The starting design was a 93-residue helical minibinder aimed at a Fur family nickel uptake regulator from Actinomycetes. The structures here are computed, and every effect on binding is a judgment drawn from how the modelled interface was rated, with nothing measured.

Target sequence: METRPAPEATAEPADGGPSALRRTLHQRGLRMTPQRQLVLDAVRDLGHATPEQICTRVQSAAPAVNITTVYRTLDLLERIGLVRHTHLGHGAPTYSEQEHQHVHLVCHSCGKVTESPTDLMDGLAARLLAESDFVLDPSHVALSGRCRGCRDEEEEQS

Starting design: GKEENFKQMLRYIDENYPESEKDEAREDYVFQFAVDNENEPDSLLEFAFRVVAALIKDGGWPESVVRSVVTDQGDEALAARLARLLRKLGYLQ

Predicted structure:
């Protein structure tokens, strides 16, 4: 079971989050509506998630929020730098909070996503630059495979 | 329907926001509701704004707040519609 470490002291805004962010955005002519805050909170709580997973989490608190609102909100949050997306193969993109810079390891069998530090890709990135003149963005990379649990189950069945 | 969904979100704000922030959250929400339902009849939008106007201390909105819809969404037609609607209802300051 992967848990994000309970924040070892990740600083929260001084006055508890939603109001500070909302005031900052209002100064720039943007509104951090309750639906937008709910979407951001869902991304934070899930660590990485598809819009459908985010919508389900948001709807548990506010059933009136629909998937279209979630998609529009994720687009806004990405434009202002609070979230980013990663494509994980052929499925819908997954979103994470911008400050979470990880490579995603996706199990094709159970869908579990494990996060690894981006320096996992350092050797590959160096080779791509040297051999192909290509600068890798490791936060836009997802690696597909099978987790050990799914692999072990397949071996037991065969 | 849409009116019940609107009320559910207002209840969420009431249950989860500090008292000092509720009016601003209600304002942010009602304008987003208008954006999300811009193709609906004025009667739905009038319902939503009447409910929120009754809840907030100021009982209405300055034009700068209505203009924020334009900045956030880039929709001049909706901003003009809302300004006309709020003026009709007596909520534009």
């Amino acid at each position: 079971m992967e848990t994000r470490p309970a924040p070892e002291a990740t600083a929260e805004p001084a006055d508890g989050g939603p109001s500070a962010l909302r005031r900052t955005l209002h100064q720039r002519g943007l509104r951090m509506t309750p639906q937008r805050q709910l979407v951001l909170d869902a991304v934070r709580d899930l660590g990485h998630a598809t819009p459908e997973q985010i919508c389900t989490r948001v709807q548990s608190a506010a059933p009136a929020v629909n998937i279209t609102t979630v998609y529009r909100t994720l687009d806004l949050l990405e434009r202002i730098g609070l979230v980013r997306h990663t494509h994980l193969g052929h499925g819908a993109p997954t979103y994470s909070e911008q400050e979470h810079q990880h490579v995603h390891l996706v199990c094709h069998s159970c869908g579990k996503v494990t996060e690894s530090p981006t320096d996992l890709m350092d050797g590959l990135a160096a080779r791509l630059l040297a051999e192909s003149d290509f600068v890798l963005d490791p936060s836009h990379v997802a690696l597909s495979g099978r987790c050990r649990g799914c692999r072990d189950e397949e071996e037991e069945q065969s | 329907g849409k009116e019940e969904n609107f009320k559910q979100m207002l209840r969420y704000i009431d249950e989860n926001y500090p008292e000092s922030e509720k009016d601003e959250a209600r304002e942010d929400y009602v304008f987003q509701f208008a954006v999300d339902n811009e193709n609906e009849p004025d009667s739905l939008l009038e319902f939503a704004f009447r409910v929120v106007a009754a809840l907030i201390k100021d009982g209405g909105w300055p034009e700068s707040v209505v203009r924020s819809v334009v900045t956030d969404q880039g929709d001049e037609a909706l901003a003009a519609r809302l300004a006309r609607l709020l003026r009709k209802l007596g909520y534009l300051q």

The binder's first helix and following loop covered a mostly nonpolar patch: Asn5 lay against target Ala64, Tyr12 against Leu38 and Ala61, and Met9, Ile13 and Tyr17 around Pro34. Its second helix faced an arginine-rich surface, forming salt bridges from Glu21 to target Arg22, Asp28 to Arg22 and Arg31, and Asp36 to Arg72, while Gln32 hydrogen-bonded to Arg36. From the fourth helix, binder Ser68 hydrogen-bonded to target Arg31 and binder Asp72 paired with target Arg36.

Each variant carried two binder substitutions and was compared with the incumbent, the best design up to then.

## Variant 1

Gln8→Glu with Asp72→Glu was predicted to be tolerated, without gain, and the starting design stayed. Position 8 only grazed target Pro63 and Ala64 in either form. The longer Glu72 lost the salt bridge to target Arg36 and merely brushed Gly29, suggesting that this bridge was dispensable.

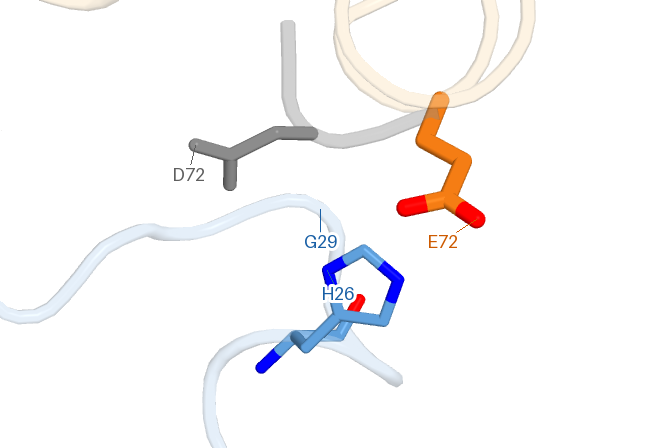
Asp72→Glu near target His26 and Gly29, with the old side chain gray (overlaid on the new pose), the new one orange and target residues blue. Here and below, any dashes link polar atoms that lie close in one sampled model; the text goes by what most predictions agree on, which may be fewer bonds.

## Variant 2

Tyr17→Gln and Asp36→Trp were predicted to impair binding severely and were discarded. No reliable pose emerged. Either change could have been responsible: one removed a ring from target Pro34, and the other replaced the acidic partner of target Arg72 with a bulky, uncharged group.

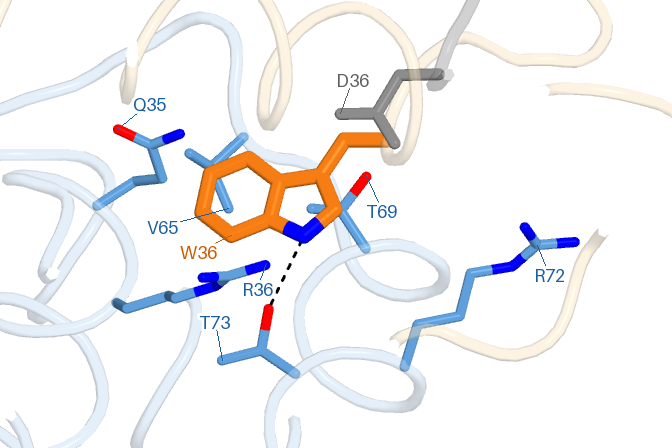
Asp36→Trp with target Gln35, Thr69 and Arg72.

## Variant 3

Asp14→Glu plus Gln73→Ala left predicted binding essentially unchanged, so the incumbent stood. Position 14 made no lasting contact either way, and Ala73 gave up only a marginal touch on target Arg36. Binder Glu21 also lost its salt bridge to target Arg22, at no evident cost.

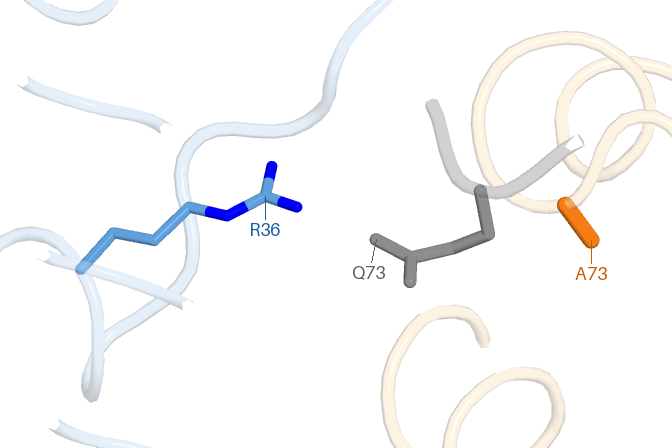
Gln73→Ala with target Arg36.

## Variant 4

Gln8→Met and Ser68→Trp were predicted to boost binding greatly, making this the new incumbent. Met8 settled against target Pro63, which glutamine had only skimmed. Trp68 traded serine's hydrogen bond for packing against target Arg31. Methionine suits proline's nonpolar ring, and an indole can lie along an arginine side chain, so both plausibly helped.

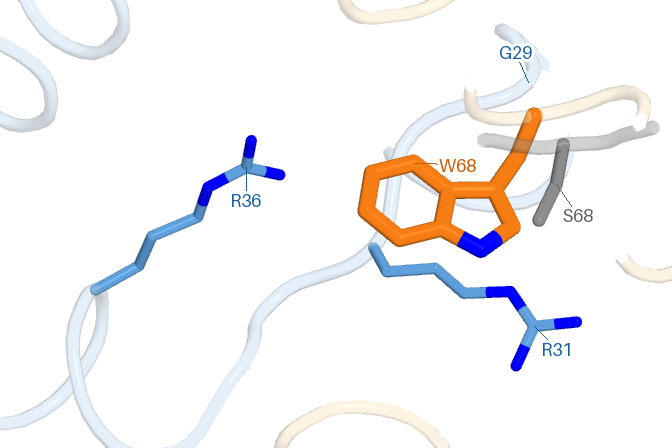
Ser68→Trp with target Gly29, Arg31 and Arg36.

## Variant 5

Tyr12→Leu with Tyr29→Gln was predicted to diminish binding and was dropped. Leu12 kept target Leu38 but lost Ala61, while Gln29, in the second helix, kept target Pro34 but lost Gln35. The two rings probably covered more surface than their replacements could, and a new salt bridge from binder Glu27 to target Arg31 did not compensate.

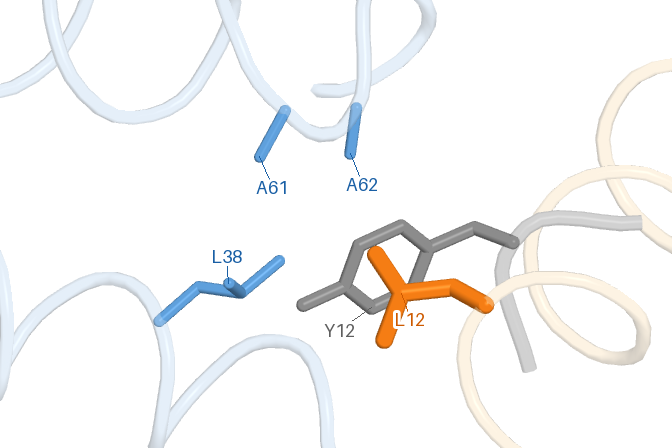
Tyr12→Leu with target Leu38, Ala61 and Ala62.

## Variant 6

Met8→Arg and Asp36→Ala were predicted to be highly damaging, and neither was kept. Arg8 retained little of methionine's contact with target Pro63. Ala36 could form neither the hydrogen bond to target Thr69 nor the salt bridge to Arg72 that aspartate made in the incumbent. The pair also made the binder more positive, a likely liability against this basic surface.

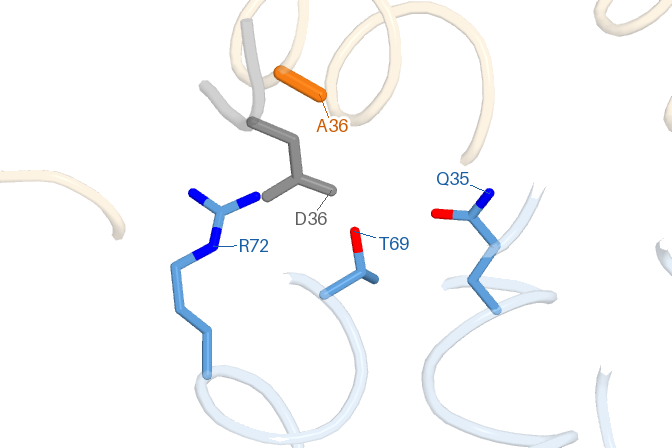
Asp36→Ala with target Gln35, Thr69 and Arg72.

## Variant 7

With Asn5→Phe and Ile13→Val, predicted binding was sharply impaired, and the incumbent remained. Asn5 had rested on target Ala64, and Ile13 on Pro34. The variant had no dependable pose, so its contacts could not explain the result.

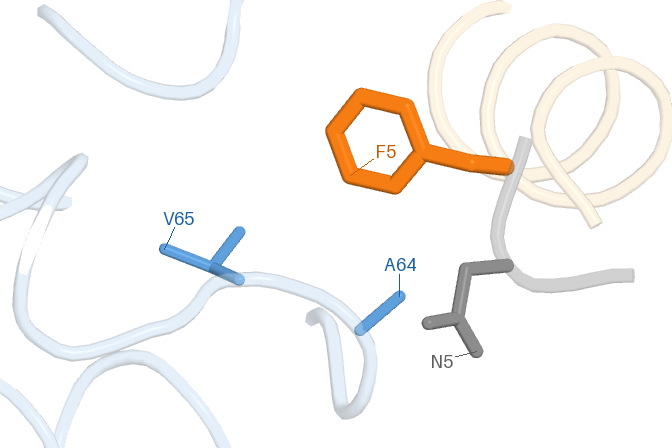
Asn5→Phe with target Ala64 and Val65.

## Variant 8

Asn5→Gln together with Glu38→Leu was predicted to impair binding and was set aside. Gln5 still lay against target Ala64, while Leu38, in a binder loop, lost glutamate's faint contact with target Arg72. Removing a negative charge near that arginine may have mattered, but such small contact changes explained little.

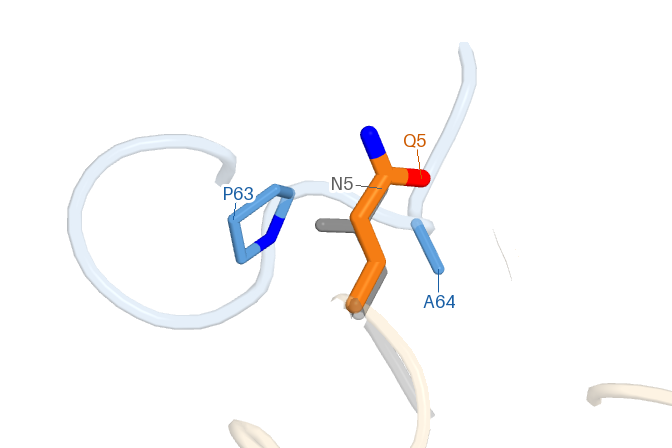
Asn5→Gln with target Pro63 and Ala64, the old binder overlaid on the new pose.

## Variant 9

Asn5→Val and Ile13→Phe were predicted to diminish binding drastically and were not retained. The model could not place this binder with confidence. A branched residue beside target Ala64 or a larger ring beside Pro34 may have disturbed the seating of the first helix.

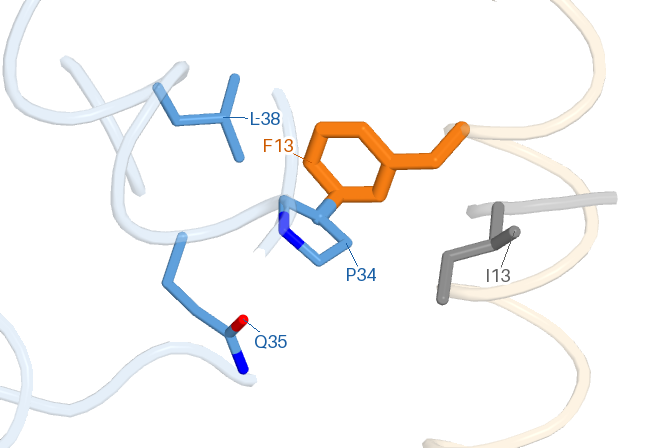
Ile13→Phe with target Pro34, Gln35 and Leu38.

## Variant 10

Glu21→Met with Gln32→Arg was predicted to be very damaging, leaving the incumbent in place. No trustworthy pose was found. Glu21 had paired with target Arg22, and Gln32 had lain against target Thr33 and Gln35 while hydrogen-bonding to Arg36. Since the Glu21 bridge had seemed expendable in variant 3, a positive charge near target Arg36 was the likelier cause.

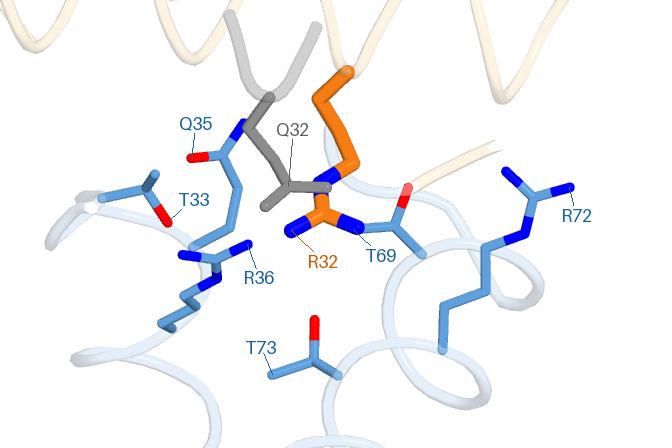
Gln32→Arg with target Thr33, Gln35, Arg36 and Arg72.

## Variant 11

Asn5→Tyr and Asp28→Glu were predicted to impair binding heavily and were rejected. Tyr5 reached target Pro63 as well as Ala64. Glu28, however, kept only target Thr33, losing both the packing and the salt bridge with Arg31, and binder Gln32 lost its hydrogen bond to target Arg36. Aspartate's shorter reach may matter, although every replacement of Asn5 had also accompanied a setback.

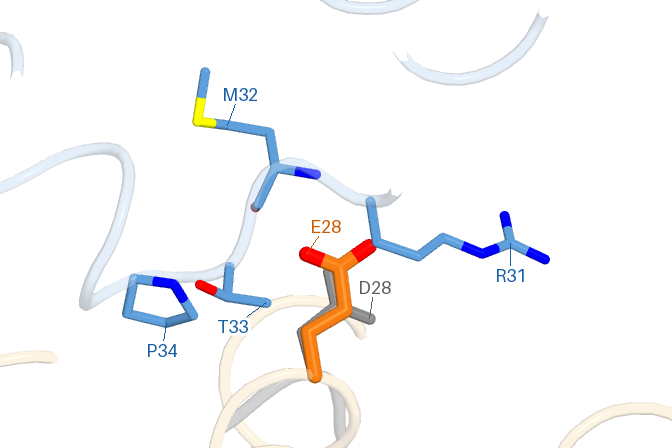
Asp28→Glu with target Arg31 and Thr33, the old binder overlaid on the new pose.

## Variant 12

Asp36→Glu plus Arg50→Glu was predicted to be advantageous and became the incumbent. Glu36 kept the hydrogen bond to target Thr69 and added packing there, though the salt bridge to Arg72 disappeared. Binder Gln32 switched its hydrogen bond from target Arg36 to Thr33. Position 50, in the third helix, had no steady contact either way, but its charge reversal may have suited the basic target from a distance.

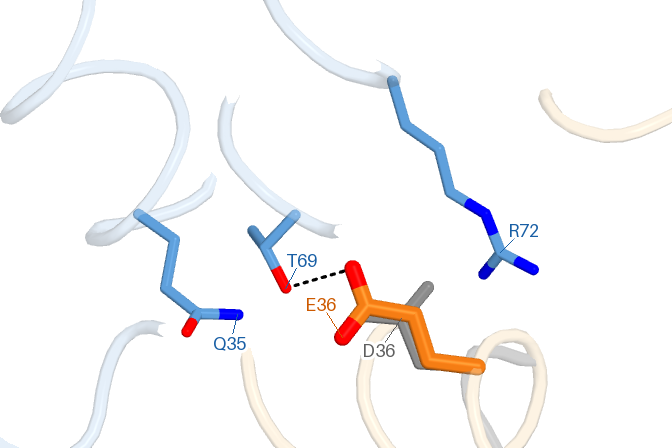
Asp36→Glu with target Gln35, Thr69 and Arg72.

## Variant 13

Glu21→Val and Ala25→Trp were predicted to diminish binding greatly and went no further. Val21 lost a slight contact with target Arg22. Where Ala25 had just brushed target Pro34, tryptophan met Pro18, Arg22, Met32 and Gln37. Yet binder Tyr17 left target Pro34, Tyr12 left Ala62 and Gln32 left Gln35, suggesting that the added bulk shifted the interface.

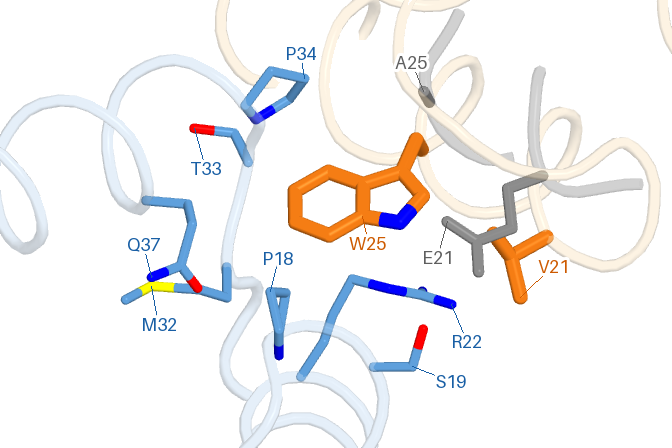
Ala25→Trp and Glu21→Val with target Pro18, Arg22, Met32 and Gln37.

## Variant 14

For Gln32→Leu with Val65→Lys, the prediction was impaired binding, so the incumbent held. Leu32 still touched target Thr33 but could not hydrogen-bond through its side chain, and it lost Gln35. Lys65, in the fourth helix, gained a backbone hydrogen bond with target Arg31 but brought a like charge near it. Either the lost polar fit or repulsion could explain the decline.

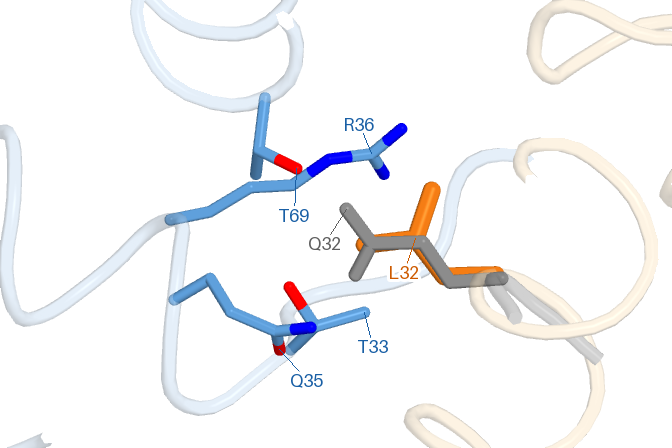
Gln32→Leu with target Thr33, Gln35 and Arg36.

## Variant 15

Met9→Phe and Val65→Ile were predicted to improve binding, and both were carried forward. Phe9 kept methionine's contacts with target Pro34 and Gln35 and extended to target Leu38, Ala62 and Val65, while binder Met8 gained target Ala64. Binder Ile65 had no stable target contact, so fuller coverage of the nonpolar patch by the ring was the likelier source of the gain.

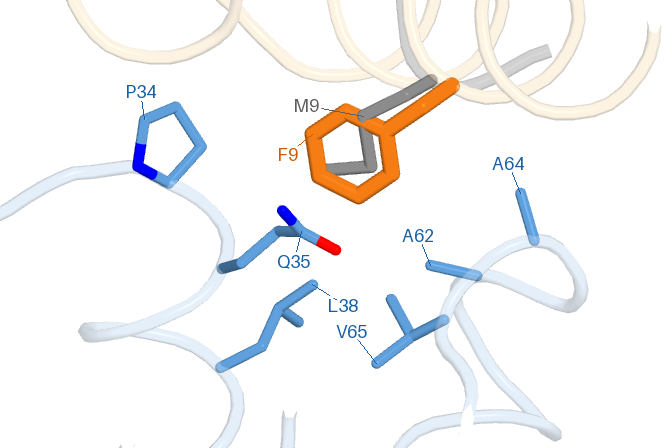
Met9→Phe with target Pro34, Gln35, Leu38, Ala62 and Val65.

## Variant 16

Phe9→Leu with Glu36→Met was predicted to be severely damaging and was not adopted. Leu9 lost target Leu38 and only skimmed the ring's other partners. Met36 made no lasting contact, whereas the incumbent's glutamate had packed against and hydrogen-bonded with both target Thr69 and Arg72, the latter through a backbone bond. Both losses probably contributed.

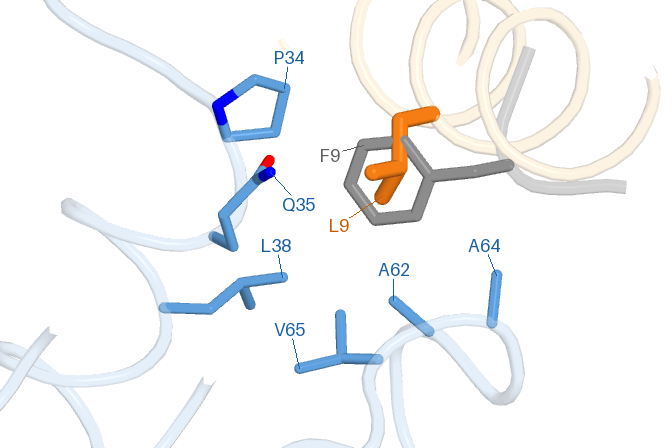
Phe9→Leu with target Pro34, Leu38, Ala62 and Val65.

## The final design

Variant 15 was the best overall, with a confidently modelled interface and predicted binding far better than the starting design's. It carried Gln8→Met, Met9→Phe, Asp36→Glu, Arg50→Glu, Val65→Ile and Ser68→Trp.

Final design: GKEENFKMFLRYIDENYPESEKDEAREDYVFQFAVENENEPDSLLEFAFEVVAALIKDGGWPESIVRWVVTDQGDEALAARLARLLRKLGYLQ

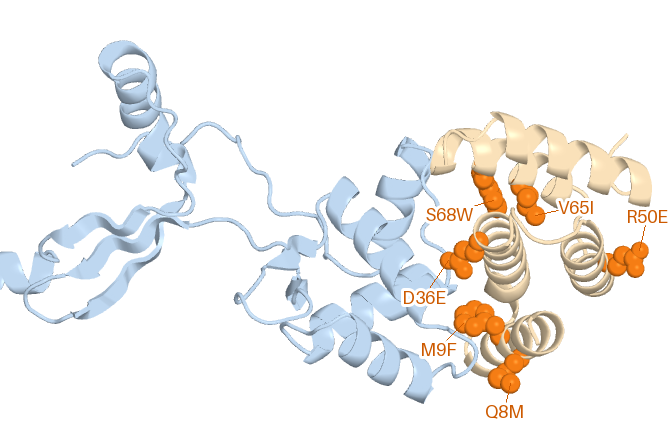
The final complex, with the target pale blue, the binder pale orange and side chains that differ from the start as orange spheres.

## What the target wants

Because substitutions came in pairs, single-position preferences remain inferences. The predictions favored broad nonpolar cover of target Pro34, Leu38 and Ala61 through Val65, supplied by binder Met8, Phe9 and Tyr12. Tyr17 and Tyr29 added rings against target Pro34 and Gln35, and Asn5 and Ile13 were best left alone.

On the basic surface, they favored flanking target Arg31 with acids and aromatic rings: binder Glu24 and Asp28 formed salt bridges, while Phe31 and Trp68 packed against it. Binder position 32 suited a neutral hydrogen-bonding glutamine beside target Thr33, and position 36 an acid facing target Thr69 and Arg72, with glutamate in the best design.

The predictions argued against adding positive charge at the interface, removing the acid at binder position 36, lengthening Asp28, shrinking the interface aromatics or putting a bulky residue at position 25.